# Mutating a nanobody against a CopC domain protein

The target is a CopC domain-containing protein from Sphingomonadaceae.

Target sequence: MPAATELTYSFPGAGTIEREPVPFVQLGFGGAVDMVTVSIIEPDNTQTELYNAATDLVPMKTNAMFAITLPTSLDAPGNYRISYTITVPGKGTTAETKSGAFSFTIDLPRQPAADTPEQGKTSKAD

Starting nanobody, numbered sequentially along the chain: EVQLVESGGGLVQAGGSLRLSCVASGIISSGTLLAWYRQPPGNERDWVATIYKSYTLYADSVKGRFTVSRDNAKNTLYLQMNSLEPEDTATYYCWDNYNNIWGQGTLVTVSS

Folding the sequences together gives this model.
Amino acid sequence: MPAATELTYSFPGAGTIEREPVPFVQLGFGGAVDMVTVSIIEPDNTQTELYNAATDLVPMKTNAMFAITLPTSLDAPGNYRISYTITVPGKGTTAETKSGAFSFTIDLPRQPAADTPEQGKTSKAD
Amino acid sequence: EVQLVESGGGLVQAGGSLRLSCVASGIISSGTLLAWYRQPPGNERDWVATIYKSYTLYADSVKGRFTVSRDNAKNTLYLQMNSLEPEDTATYYCWDNYNNIWGQGTLVTVSS
């Protein structure tokens, strides 16, 4: 039986190769936890905070599953890393923070729009 | 304020099918992430399925048997449940990720 703080599921799956743009992330744990932070590191090493309980207007409630929609779908090829911190509910006034991460790869063709396109090439259908 | 109301639960024999509905009283956009959860008797609430835009995700225990869909014109989320097993017995809830709200639930009982 996995501990409540153990990541037991993710979308994208840990170590997977995604062949379509990724519009959200989902994290599943062995039991109910409080989400504290979620960040993403993109292939160019840019780090963006996706969620922070201290600053978010509508903090996430205690749950075993969390989903975060992304303002722009991820489609740049390369390796991505999702990092998170959580706390265990009901741990008195000093909750222990646990951290974790998972990674995935996006395998999509680089779009020429980033390189001043001459003529919009037809995107590959497949 | 958005409210969610589930319906379609009931008693069904193993191998049977049910379709659950979740109607929102306010407007939910096509860009809203929605999910189904279930709570087996005496257990915690478990995630079942997620729908966001054209994406659907399923818990391993229901893959291939359950299908989540939505009708934005009717503000309705559906869960089609086929090949039901006694282990699917639970109160089923819909969940709106953005508002972090739940419906009251609808009971599904699968008899052997």

All structures and outcomes here are computed predictions that have not been checked by measurement.

## T50R + Y55R + L57Y

This CDR2 mutant is expected to hurt binding badly. In the parent, T50 hydrogen-bonds to target Q26, Y55 bonds to the backbone of target P21 and lies against P23 and F24, and L57 meets target F11 and F24. The mutant cannot be placed reliably. Two arginines may suit this largely nonpolar patch poorly, but the three mutations cannot be judged separately.

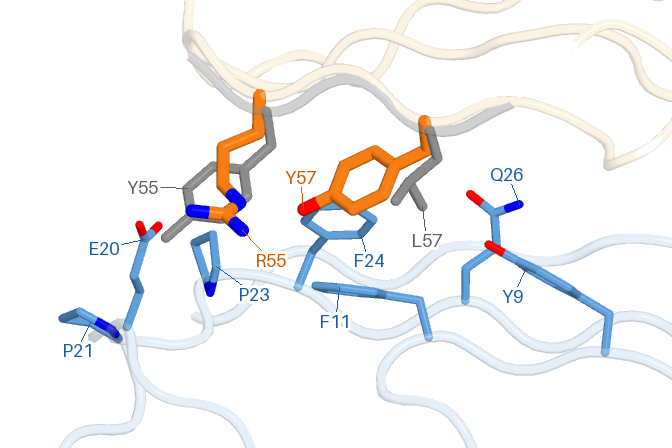
L57Y and Y55R overlaid on the parent's pose near target F11, P21, P23 and F24, with old side chains gray, new ones orange and target residues blue. Throughout, dashed lines are the polar contacts of just the one model drawn; the text goes by what most predictions agree on, which may be fewer bonds.

## L33S + Y52I + L57I

Predicted binding is sharply reduced. The parent's L33, in CDR1, covers target F24, A67 and T69, while its Y52 rests against target P23, F24 and T69. All three mutated residues border F24, so shrinking or reshaping them together may undo the fit around that ring. No dependable binding mode emerges.

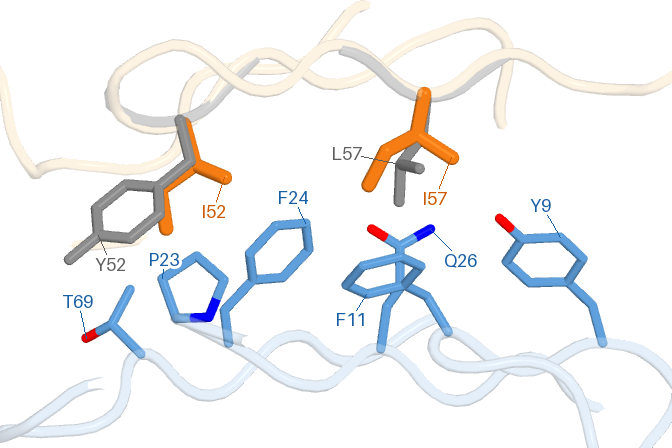
L57I and Y52I overlaid on the parent's pose, with target F11, P23, F24 and T69.

## T50D

The calculation strongly disfavors T50D and leaves the binder's position uncertain. The parent's threonine hydrogen-bonds to target Q26. Aspartate can only accept such bonds, and its charge is probably costly to bury here.

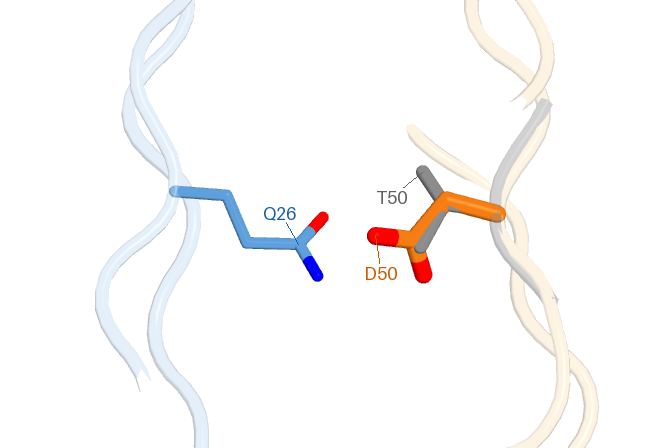
T50D overlaid on the parent's pose beside target Q26.

## L33N + L57V + W95E

This combination is predicted to weaken binding greatly, and it yields no trustworthy complex. Both leucines contact target F24 in the parent, whereas W95, in CDR3, only grazes target N63. Each mutation removes hydrophobic surface, a plausible but shared cause.

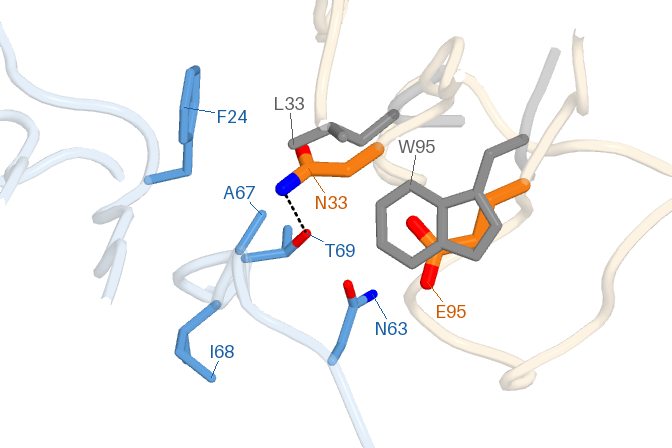
L33N and W95E with target F24, N63, A67 and T69.

## L57M

L57M is expected to reduce affinity. Methionine reaches the same target residues as leucine, F11 and F24, so the contacts do not explain the loss. Leucine's branched, less flexible shape may fit these rings better.

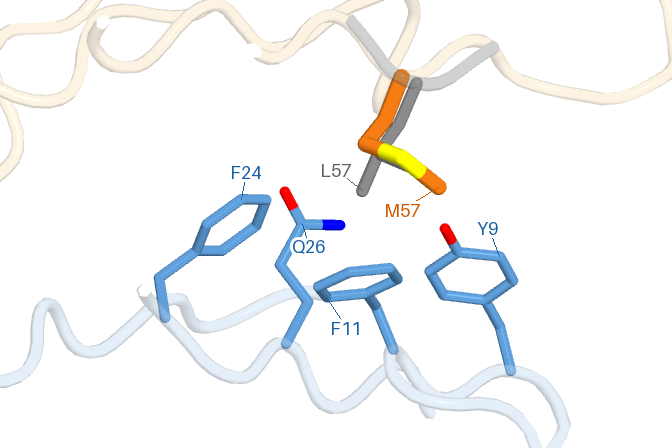
L57M with target Y9, F11, F24 and Q26.

## N97V

A large loss of affinity is predicted. In the parent, CDR3 residue N97 hydrogen-bonds to the backbone of target A67, in a strand. Valine's side chain cannot do this, and the mutant finds no convincing placement, suggesting that the bond helps anchor the loop.

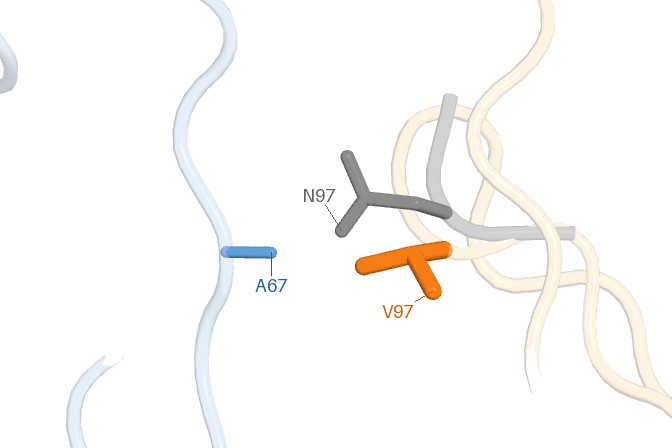
N97V overlaid on the parent's pose next to target A67.

## Y55F

Predicted binding is essentially unchanged. Removing the hydroxyl costs the hydrogen bond to the backbone of target P21, but the ring stays against P23 and F24 and now reaches F11. Binder T50 also gains contact with target F24. The extra packing may offset the lost bond. The parent keeps Y55.

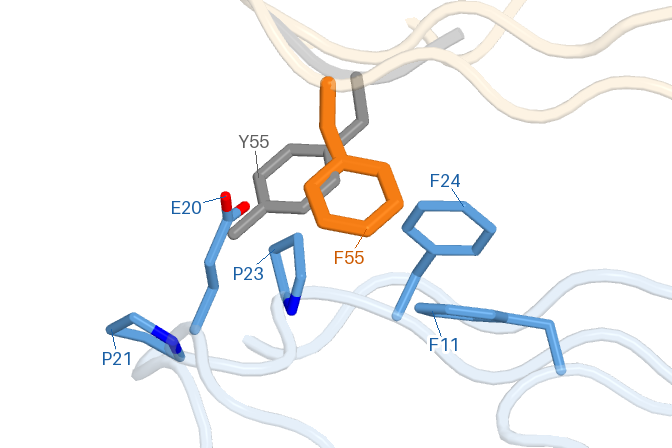
Y55F with target F11, P21, P23 and F24.

## L33N + Y55M + L57M

These mutations are expected to hurt severely. All three original side chains touch target F24, and the mutant has no reliable bound arrangement. L57M is already disfavored alone. A polar group at 33 and the loss of the ring at 55 may add to the damage.

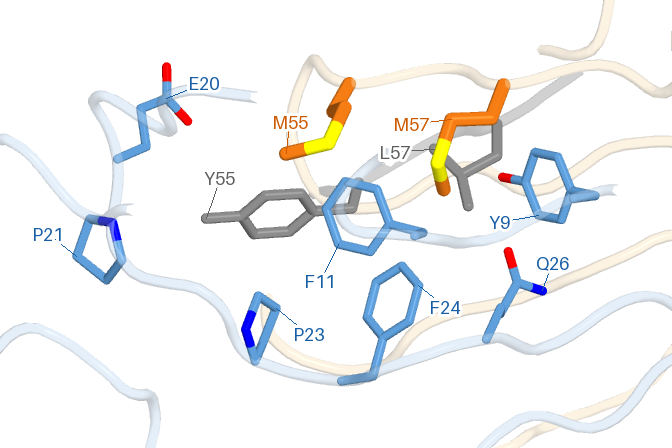
Y55M and L57M with target F11, P21, P23 and F24.

## Y98A

Y98A is expected to help, and the mutant becomes the parent. Neither tyrosine nor alanine at this CDR3 position touches the target consistently, so contacts offer no explanation. An indirect effect on loop shape is possible.

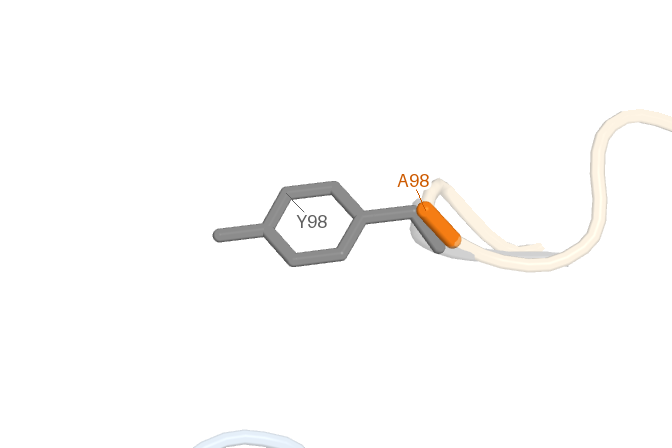
Y98A, with no target residue close enough to be drawn.

## K53P

Predicted binding falls steeply. In CDR2, K53 only brushes target P23 and S73, and proline makes no lasting contact. Elsewhere, binder W95 gains target A67, but Y52 loses target T69 and N100 loses target K61. Proline may distort the loop backbone and shift the whole binder.

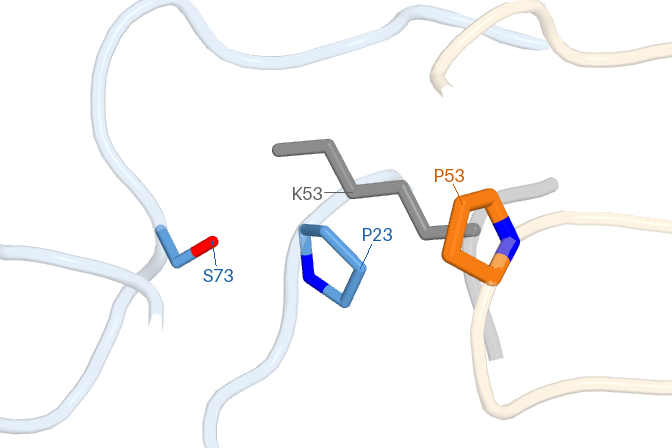
K53P with target P23 and S73.

## N100Q

N100Q is predicted to strengthen binding and is carried forward alongside Y98A. At this CDR3 position, asparagine touches only target K61. Glutamine lies along target V58, M60 and K61, and hydrogen-bonds with K61 through backbone atoms on both partners. Its extra methylene probably supplies the reach to settle against this target loop.

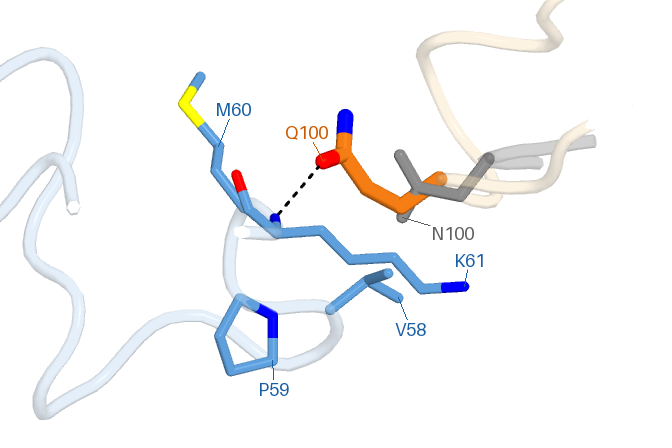
N100Q with target V58, P59, M60 and K61.

## Y52R

This mutant is heavily disfavored by the calculation, which cannot settle on a complex. The parent's tyrosine lies against target P23, F24 and T69. A long, charged side chain is probably a poor match for that mostly nonpolar surface.

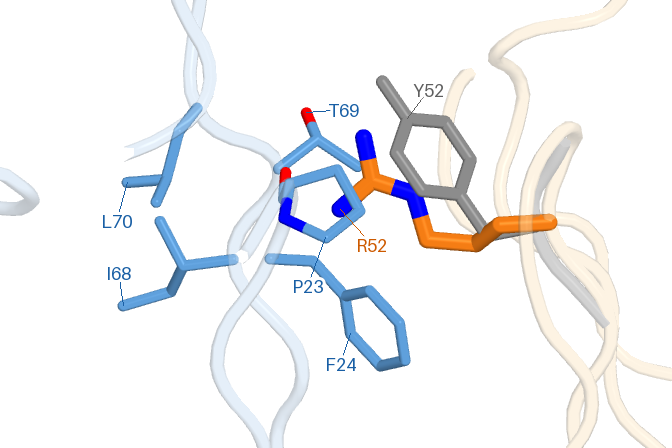
Y52R overlaid on the parent's pose near target P23, F24 and T69.

## G31D + Y52L + N99R

Together these mutations are expected to enhance affinity, and all three join the parent. L52 keeps the contacts with target P23 and F24 but gives up T69, while binder T50 gains target F24. Position 31, in CDR1, has no stable contact before or after, and R99 skims target V58 much as N99 does. A closer fit around F24 is conceivable, but no single mutation can take the credit.

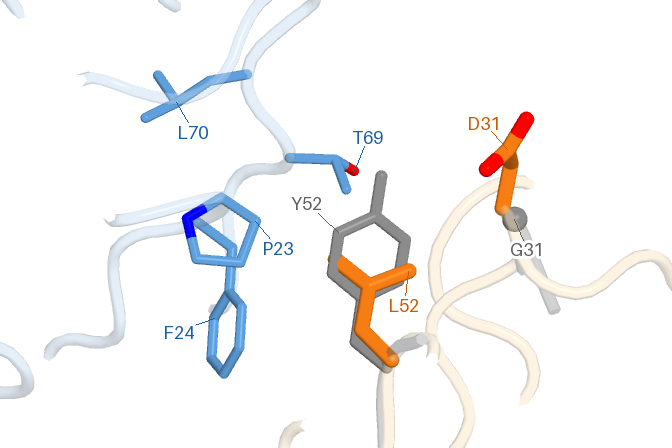
Y52L and G31D with target P23, F24, T69 and L70.

## L33F

L33F is expected to reduce affinity substantially. Phenylalanine keeps leucine's contacts with target F24 and A67 and adds T69. However, the binder's framework residue Y37 loses its hydrogen bond to the backbone of target M65, and L52 loses target P23. The larger ring may wedge the surfaces apart.

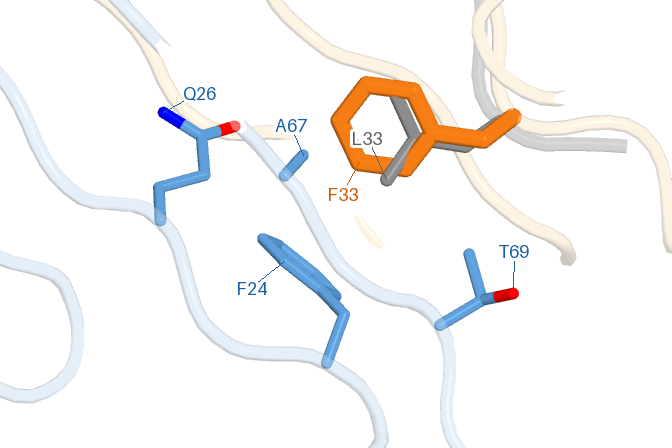
L33F with target F24, Q26, A67 and T69.

## Y55F + N97T + R99S

Predicted binding is greatly reduced. F55 keeps target P23 and adds F24, but loses the bond to P21. T97 loses both the hydrogen bond and the packing at target A67, and S99 drops a marginal contact with target V58. Since Y55F is neutral in an earlier parent and N97V is very damaging, N97T is the likeliest cause, though it is not tested alone.

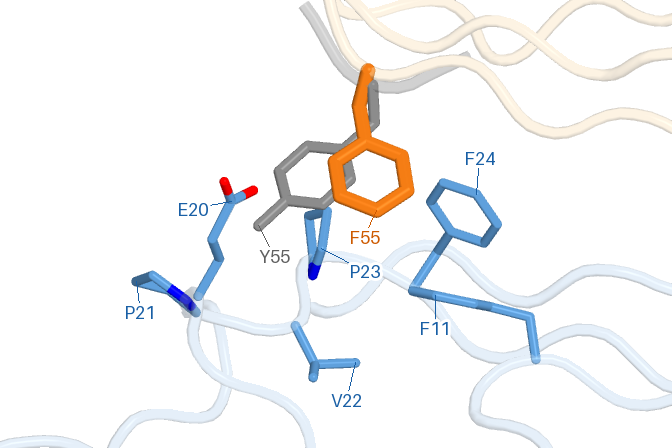
Y55F with target F11, P21, P23 and F24.

## L52H

L52H is expected to make little difference. Histidine retains leucine's contacts with target P23 and F24 and also reaches T69, as tyrosine does. That added contact brings no clear benefit, and the parent keeps L52.

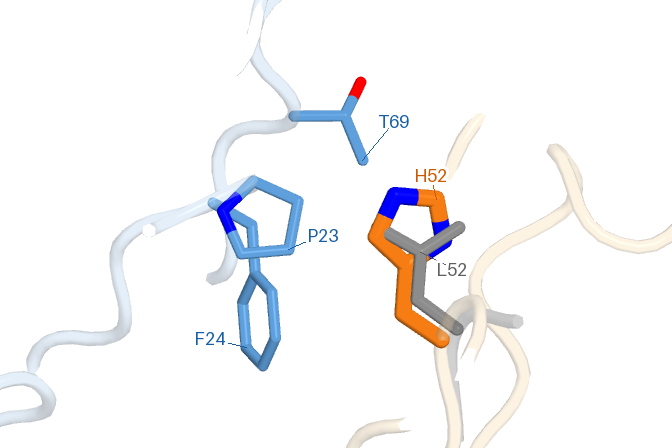
L52H with target P23, F24 and T69.

## The final design

The best design carries G31D + Y52L + Y98A + N99R + N100Q. Its predicted binding is much improved over the start, and its interface is modelled with confidence.

Final sequence: EVQLVESGGGLVQAGGSLRLSCVASGIISSDTLLAWYRQPPGNERDWVATILKSYTLYADSVKGRFTVSRDNAKNTLYLQMNSLEPEDTATYYCWDNARQIWGQGTLVTVSS

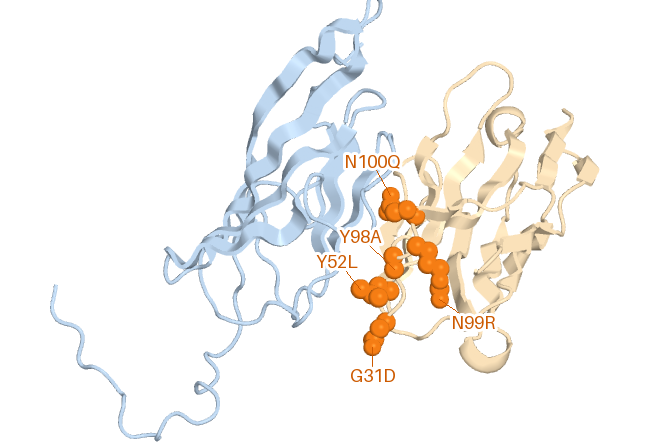
The final complex, with the target pale blue, the binder pale orange and the side chains that differ from the start as orange spheres.

## What the target wants

The predictions favor a close, mostly hydrophobic fit around target F24 and its neighbors F11, P23 and A67. Leucine is preferred at binder positions 33 and 57, over phenylalanine and methionine respectively. Position 52 accepts leucine, histidine or tyrosine. Position 55 works with either aromatic residue tried, tyrosine or phenylalanine.

Around this patch, the calculation favors uncharged polar partners: binder T50 for target Q26, N97 for the backbone of target A67, and Q100 for the target's V58–K61 loop. Binder W95 also rests against target K61. In the framework, W47 covers target Y9, Q26 and M65, and Y37 bonds to target N63 and M65, though neither is tested by mutation. Alanine is favored over tyrosine at binder position 98, despite making no steady contact.

The changes to avoid, by these predictions, are aspartate at binder position 50, arginine at 52, proline at 53, added bulk at 33, loss of the hydrogen bond at 97, and replacing several of the side chains around target F24 at once.